# Design review: a nanobody against a Clostridium PilZ domain-containing protein

Target sequence: MKKSDYSNLSNRDSMFPKERRIRRRRKYDEQIKIVSRNIDKVDIEVTGVDISIYGIGFISDSNFEKDDILEMLFYYESITIPAIIEVTHSNLYDDGFFTGGKFIGMQNLYREILREFLDK

Starting nanobody: EVQLLESGGGEVQPGGSLRLSCAASGFTISDYAISWYRQAPGKQREWVSVIFILGITQYAESVKGRFTISRDNAKNTLYLQMSSLRAEDTAVYYCAKMGLGSERGRTYWGQGTLVTVKP

Co-folded model of the target and the binder:
Amino acid sequence: MKKSDYSNLSNRDSMFPKERRIRRRRKYDEQIKIVSRNIDKVDIEVTGVDISIYGIGFISDSNFEKDDILEMLFYYESITIPAIIEVTHSNLYDDGFFTGGKFIGMQNLYREILREFLDK
Amino acid sequence: EVQLLESGGGEVQPGGSLRLSCAASGFTISDYAISWYRQAPGKQREWVSVIFILGITQYAESVKGRFTISRDNAKNTLYLQMSSLRAEDTAVYYCAKMGLGSERGRTYWGQGTLVTVKP
Repeated sequence: MKKSDYSNLSNRDSMFPKERRIRRRRKYDEQIKIVSRNIDKVDIEVTGVDISIYGIGFISDSNFEKDDILEMLFYYESITIPAIIEVTHSNLYDDGFFTGGKFIGMQNLYREILREFLDK
Repeated sequence: EVQLLESGGGEVQPGGSLRLSCAASGFTISDYAISWYRQAPGKQREWVSVIFILGITQYAESVKGRFTISRDNAKNTLYLQMSSLRAEDTAVYYCAKMGLGSERGRTYWGQGTLVTVKP
């Protein structure tokens, strides 16, 4: 399962026509570093798939579970953004996992920067 | 061995301020999410605040805007700055770290420090 194989996962989100959040999602294929899972320190790198002001989707070799609390660093337009997410779903996909989560913690400066970029 | 030593408690008038400290040893404080809890007489221990590894903070609604959690990584010390104190803030305050691996589910507590807000 390769990053290029997931380049069209945003088109899978087009299968949710009733969700306003889906129409604000953008492709996001940068590296994400997960530094904690449920307050346990970890060192996991995953690959982004999409991002919105409300959440982030990524693929990984590691399985995550609904309601997991992840502390992560992700990059957006050369800015490193720390965030806390709560996992909403994690699904088997080929030989890996697709995980979606909602932002539950982000410093106001970074949230405003992300909002500005996503609204363009 | 993991140790957490709270200090800075005392008596204060309503509207006053105190800063609590939690000196950590046996682990690097910036490698973990570390929390403040409190327990008032006759009540259950309740969560107050957390600082995550990457510096993001969260607070219980009852203290939001009045309390500030922080840490000094060079001193391996966690802080809770309390202001606009009220009688309902009277409690023993604890810092807490969760266990890892084979000690998952175990919470490490300090001895606590008493904060008394006089009527």

The site on this PilZ domain-containing protein is a largely hydrophobic strand surface, including Val35, Leu73, Pro82 and Ile84, with Glu71 alongside. The binder's CDR2 covers it, while CDR1 and CDR3 meet a target loop carrying Ile39, Asp40 and Lys41. Numbering is sequential along each chain and follows no antibody scheme.

All structures are predictions, and effects on binding come from scoring their interfaces, not from measurement. Each design is built on and compared with the reference, the best so far, initially the starting nanobody.

## Design 1

Mutating Ala33 to Ile in CDR1 leaves the score about level. Alanine rests against target Ile39, whereas the larger isoleucine only grazes Tyr6, Ser36 and Ile39. The reference keeps alanine.

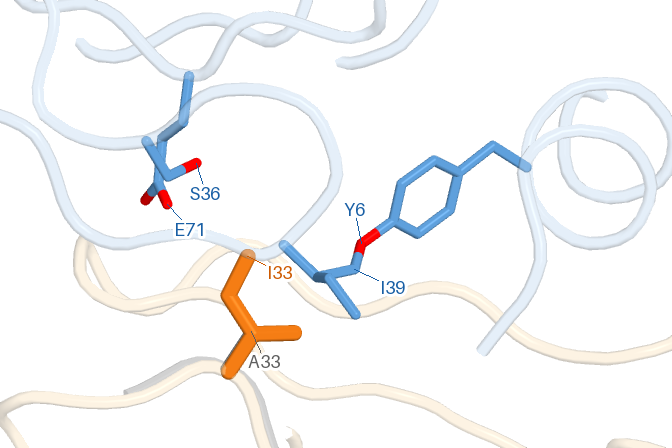
Ala33 to Ile near target Tyr6, Ser36 and Ile39, overlaid on the new pose, with the old side chain gray, the new orange and target residues blue. Throughout, dashed lines are the polar contacts of just the one model drawn; the text goes by what most predictions agree on, which may be fewer bonds.

## Design 2

Phe52 to Tyr in CDR2, with Arg104 to Asp in CDR3, is inferior by the score. In the reference, Phe52 contacts target Glu71 and Ile84, and Arg104 pairs with target Asp40. The variant has no reliable pose. Charge repulsion may contribute, but neither mutation is isolated.

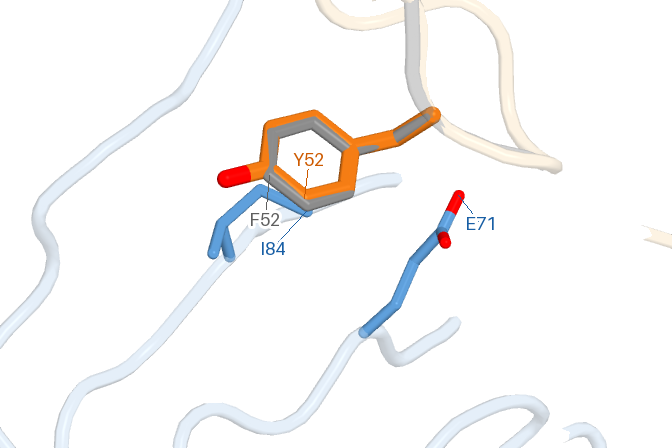
Phe52 to Tyr, overlaid on the earlier pose, with target Glu71 and Ile84.

## Design 3

Met98 to Arg in CDR3 is far superior by the score and becomes the reference. Arginine keeps methionine's contact with target Ile39, reaches Met1 and forms a salt bridge with Asp40. Its long stem and positive tip probably suit these adjoining hydrophobic and acidic residues, outweighing the salt bridges lost by binder Asp31 and Arg104.

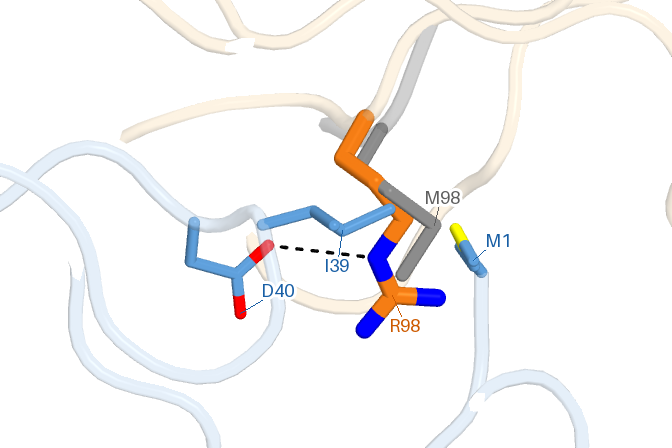
Met98 to Arg, overlaid on the new pose, with target Met1, Ile39 and Asp40.

## Design 4

By the score, Ile53 to Met in CDR2 is inferior. Both residues contact target Val35 and Lys41 and hydrogen-bond through the backbone to Glu71, but binder Phe52 loses target Ile69. Flexible methionine may brace the loop less well.

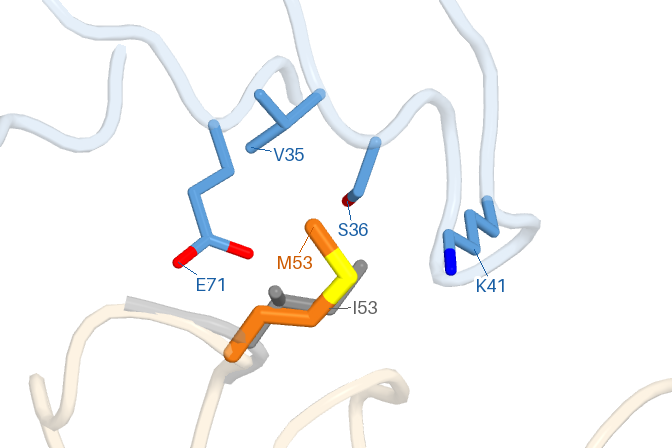
Ile53 to Met beside target Val35, Lys41 and Glu71.

## Design 5

Arg98 to Leu is far inferior by the score, and the pose becomes uncertain. Leucine cannot replace the salt bridge to target Asp40. Shape may matter too, since the uncharged starting methionine does support a pose.

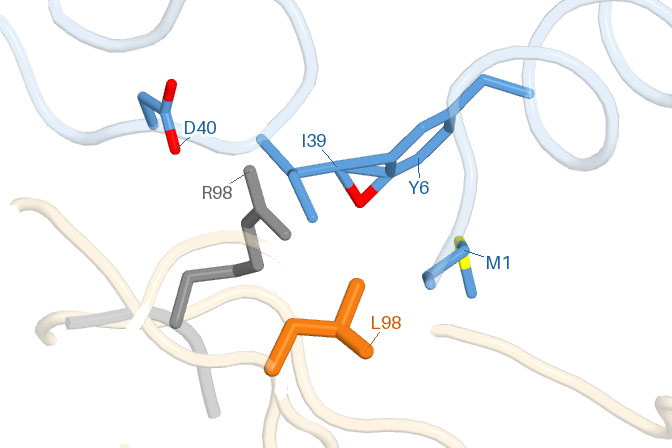
Arg98 to Leu near target Met1, Ile39 and Asp40.

## Design 6

With Leu54 to Asp in CDR2, the design is far inferior by the score. Leucine lies against target Val35, Glu71, Leu73 and Pro82; aspartate yields no dependable placement. Burying a negative charge among hydrophobic residues, beside a glutamate, is the likely cost.

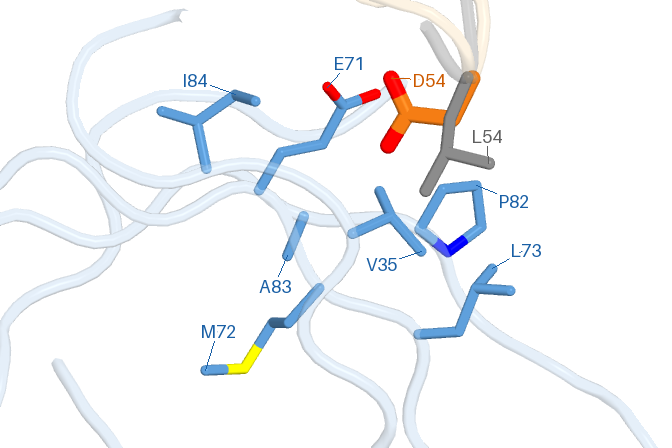
Leu54 to Asp, overlaid on the earlier pose, with target Val35, Glu71, Leu73 and Pro82.

## Design 7

Ile53 to Tyr is far inferior by the score. Contacts with target Val35, Lys41 and Glu71 persist. Binder Phe52 loses target Ile69, while binder Arg104 regains target Asp40. These modest changes do not explain so large a drop.

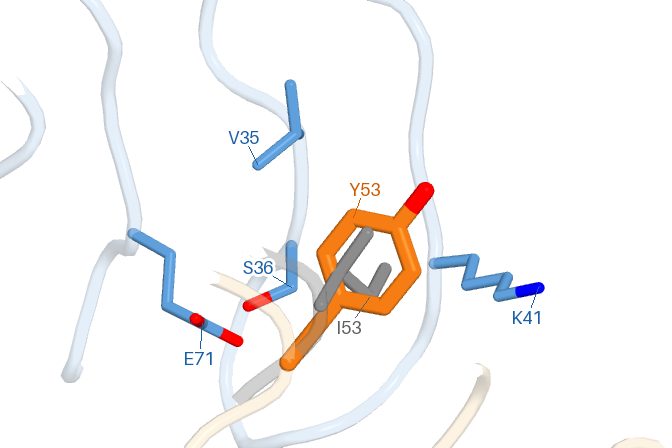
Ile53 to Tyr beside target Val35, Lys41 and Glu71.

## Design 8

Combining Asp31 to Trp in CDR1 with Phe52 to Arg is far inferior by the score, with no trustworthy pose. In the reference, Asp31 only brushes target Lys41, while Phe52 sits against target Ile69, Glu71 and Ile84. Losing that ring is a plausible cause, though the tryptophan could also contribute.

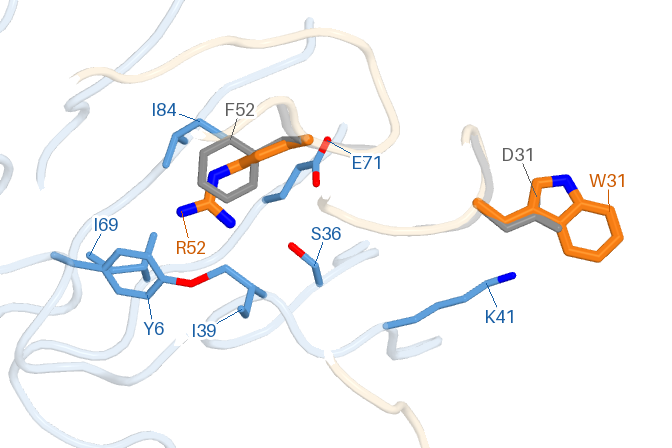
Phe52 to Arg and Asp31 to Trp, overlaid on the earlier pose, with target Lys41, Ile69, Glu71 and Ile84.

## Design 9

Leu54 to Phe, with Leu100 to Glu in CDR3, scores about the same and is not carried forward. Phenylalanine adds target Met72, Ala83 and Ile84 to leucine's contacts, while position 100 mostly lets go of target Lys41. The pose shifts, and binder Tyr37, Trp47 and Ile53 each lose a contact, so gains and losses may cancel.

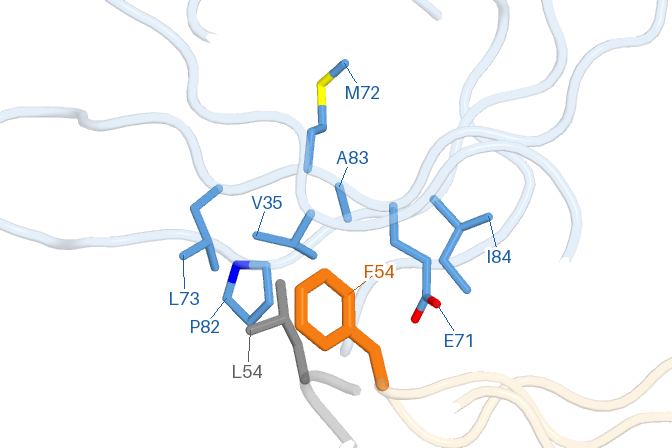
Leu54 to Phe among target Val35, Met72, Leu73, Pro82 and Ile84.

## Design 10

Together, Phe52 to Asn and Arg98 to Tyr are far inferior by the score. The pair removes both the ring against target Ile69 and Ile84 and the charge facing Asp40. No reliable pose emerges, and the two effects cannot be separated.

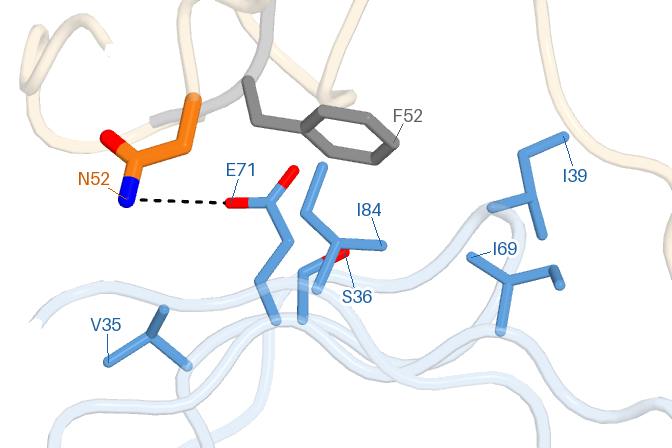
Phe52 to Asn near target Ile69, Glu71 and Ile84.

## Design 11

Phe52 to Ser alone is far inferior by the score. Serine hydrogen-bonds to target Glu71 and touches Tyr6, but gives up Ile69 and Ile84. The binder shifts, its Ala33 leaving target Ile39 and its Tyr37 leaving target Met1 and Asp5. A hydrogen bond apparently cannot replace the ring's packing.

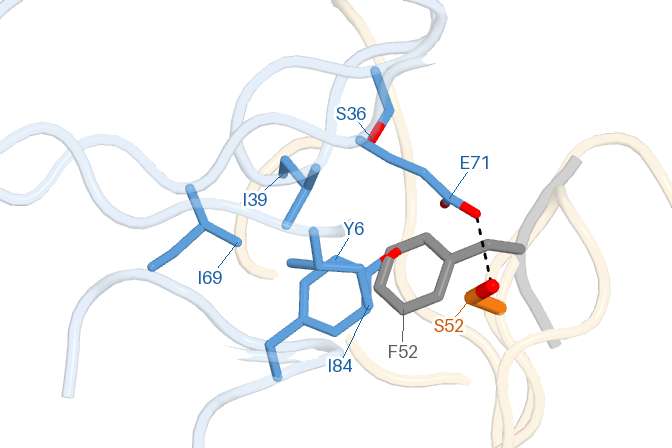
Phe52 to Ser with target Tyr6, Ile69, Glu71 and Ile84.

## Design 12

Mutating both Phe52 and Ile53 to Arg gives a design far inferior by the score, with its placement unresolved. Two positive charges probably suit neither the hydrophobic contacts these positions held, with target Val35, Ile69 and Ile84, nor nearby target Lys41.

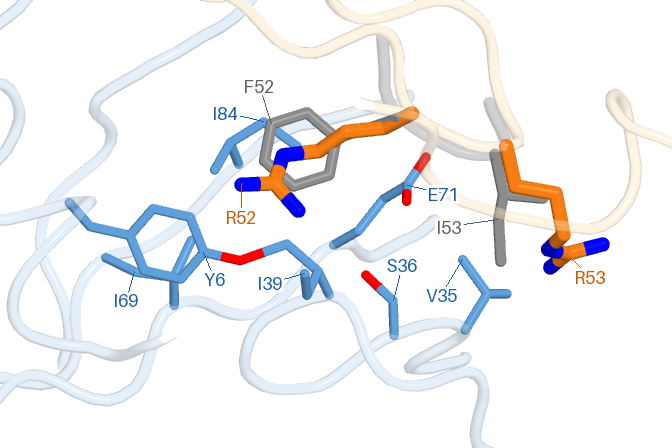
Phe52 to Arg and Ile53 to Arg, overlaid on the earlier pose, with target Val35, Ile69, Glu71 and Ile84.

## Design 13

Ile56 to Thr in CDR2 plus Thr107 to Lys in CDR3 is far inferior by the score and lacks a dependable pose. In the reference, Ile56 covers target Pro82, Ala83, Ile84 and Gly105, whereas Thr107 hardly reaches target Met1. Added polarity on that nonpolar patch may be responsible, but the lysine is not ruled out.

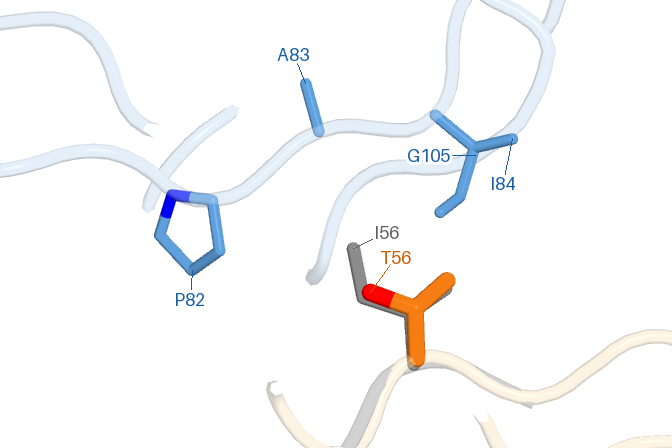
Ile56 to Thr, overlaid on the earlier pose, with target Pro82, Ala83, Ile84 and Gly105.

## Design 14

Ile53 to Leu is inferior by the score. Leucine retains target Lys41 and the backbone bond to Glu71 but loses Val35. Alongside methionine and tyrosine, this suggests that isoleucine's branch near the backbone matters beyond simple hydrophobicity.

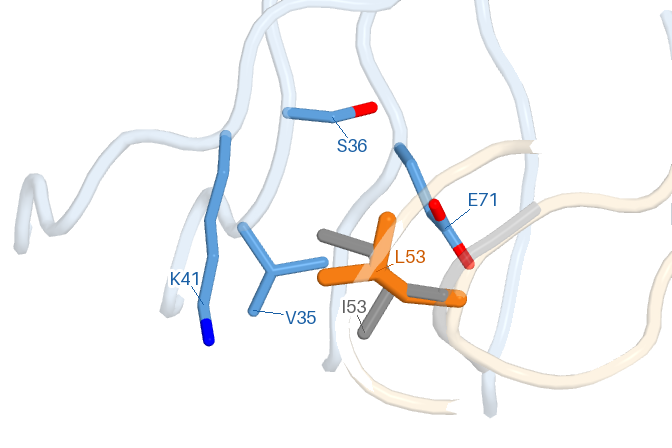
Ile53 to Leu beside target Val35, Lys41 and Glu71.

## Design 15

By the score, Phe52 to Val is far inferior. Valine keeps target Glu71 and Ile84 and adds Tyr6, but misses Ile69. The pose shifts, and binder Ala33 and Tyr37 lose the same contacts as with serine. The position seems to need size as well as hydrophobicity.

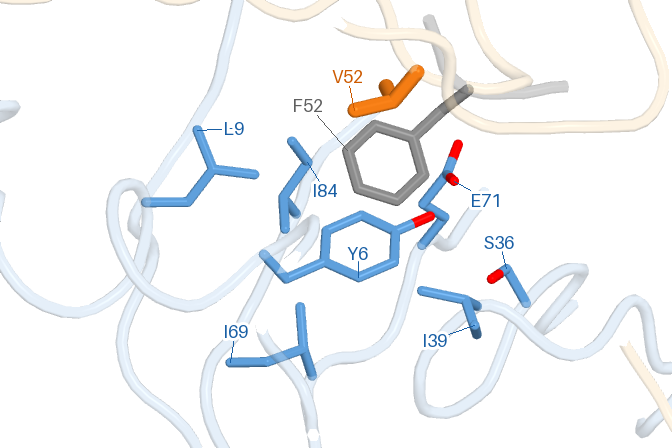
Phe52 to Val with target Tyr6, Ile69, Glu71 and Ile84.

## Design 16

Val50 to Glu in CDR2 is far inferior by the score. Valine has no consistent target contact, and glutamate only skims target Tyr6. Yet the binder moves, and its Ala33 and Tyr37 again lose their partners, suggesting that valine supports the binding face indirectly.

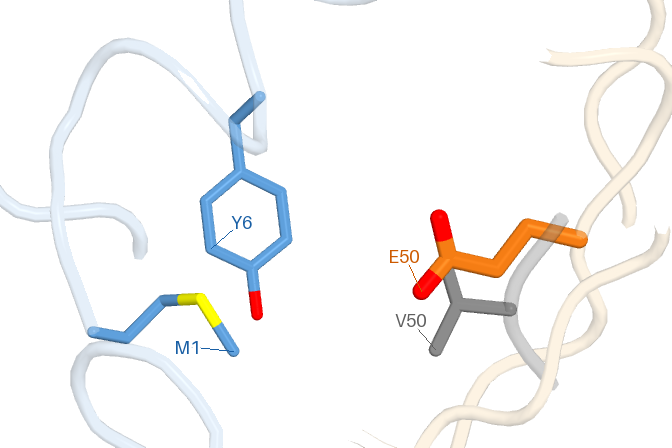
Val50 to Glu near target Met1 and Tyr6.

## Design 17

Gln58 to Phe in CDR2 is superior by the score and becomes the reference. Glutamine touches target Leu9 and hydrogen-bonds to the backbone of target Ile104. Phenylalanine forfeits that bond but lies against target Leu9, Ile84 and Ile104, a hydrophobic cluster that probably favors the ring.

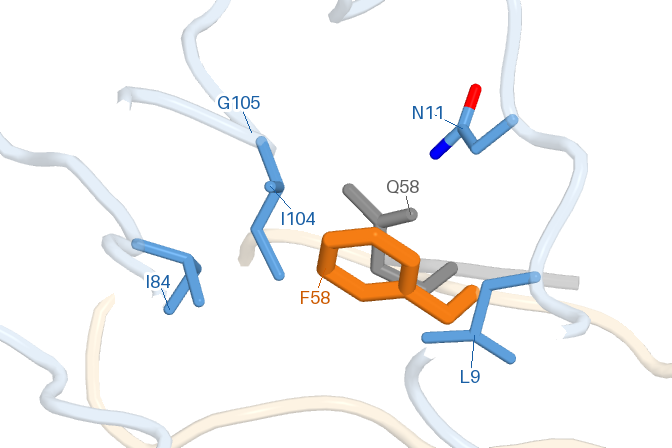
Gln58 to Phe among target Leu9, Ile84 and Ile104.

## Design 18

Gly55 to Tyr with Tyr59 to Phe, both in CDR2, is inferior by the score. Position 55 still only grazes target Glu71. Position 59, formerly brushing target Asn8, gains backbone hydrogen bonds with target Ser10, while binder Ile53 loses target Val35. Replacing glycine may strain the loop, though neither mutation is tested alone.

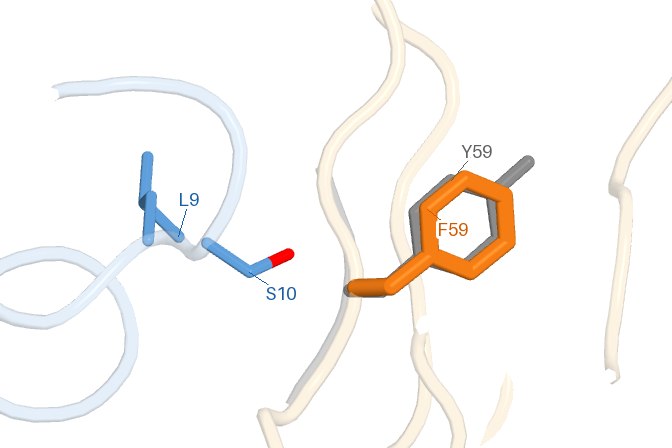
Tyr59 to Phe beside target Leu9 and Ser10.

## Design 19

Ala33 to Val with Leu100 to Asn is superior by the score, and both are kept. Valine contacts target Ile39 as alanine does, while asparagine retains little of leucine's contact with target Lys41. The contacts do not explain the gain, and neither mutation can take sole credit.

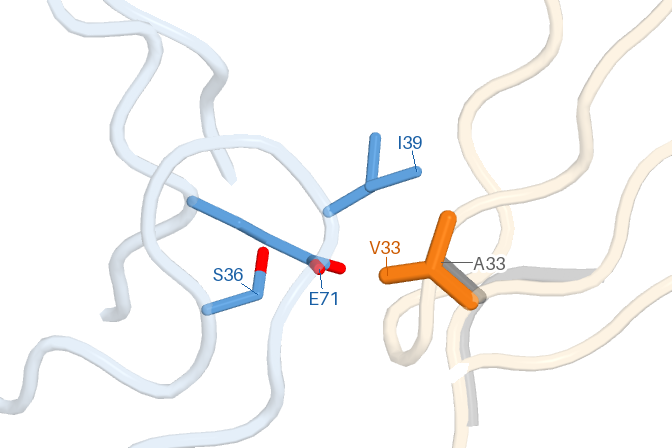
Ala33 to Val near target Ser36, Ile39 and Glu71.

## What the target favors

Design 19 is the best overall and far superior to the start by the score. It carries Ala33 to Val, Gln58 to Phe, Met98 to Arg and Leu100 to Asn.

Final sequence: EVQLLESGGGEVQPGGSLRLSCAASGFTISDYVISWYRQAPGKQREWVSVIFILGITFYAESVKGRFTISRDNAKNTLYLQMSSLRAEDTAVYYCAKRGNGSERGRTYWGQGTLVTVKP

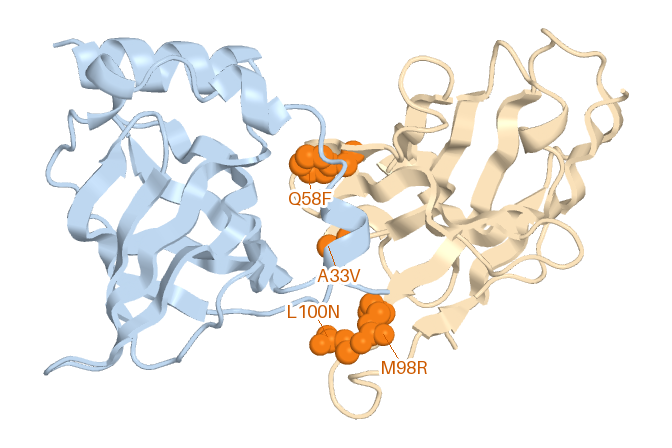
The final complex, with the target pale blue, the binder pale orange and side chains that differ from the start as orange spheres.

The predictions favor a hydrophobic CDR2 of specific shape. Binder Phe52 covers target Ile69, Glu71 and Ile84. Binder Ile53 and Leu54 meet target Val35 while their backbones bond to target Glu71. Binder Ile56 and Phe58 extend the nonpolar cover over target Pro82, Ile84, Ile104 and Leu9. At the target's loop, the favored partners are binder Arg98, spanning target Ile39 and Asp40, and a compact hydrophobic residue at position 33. Binder position 100 appears to tolerate polar side chains, though it changes only in paired mutations.

For predicted binding, avoid small residues at binder position 52, replacements for Ile53, acidic residues at 50 or 54, and loss of Arg98. Paired mutations also suggest, less firmly, leaving binder Gly55 and Ile56 alone.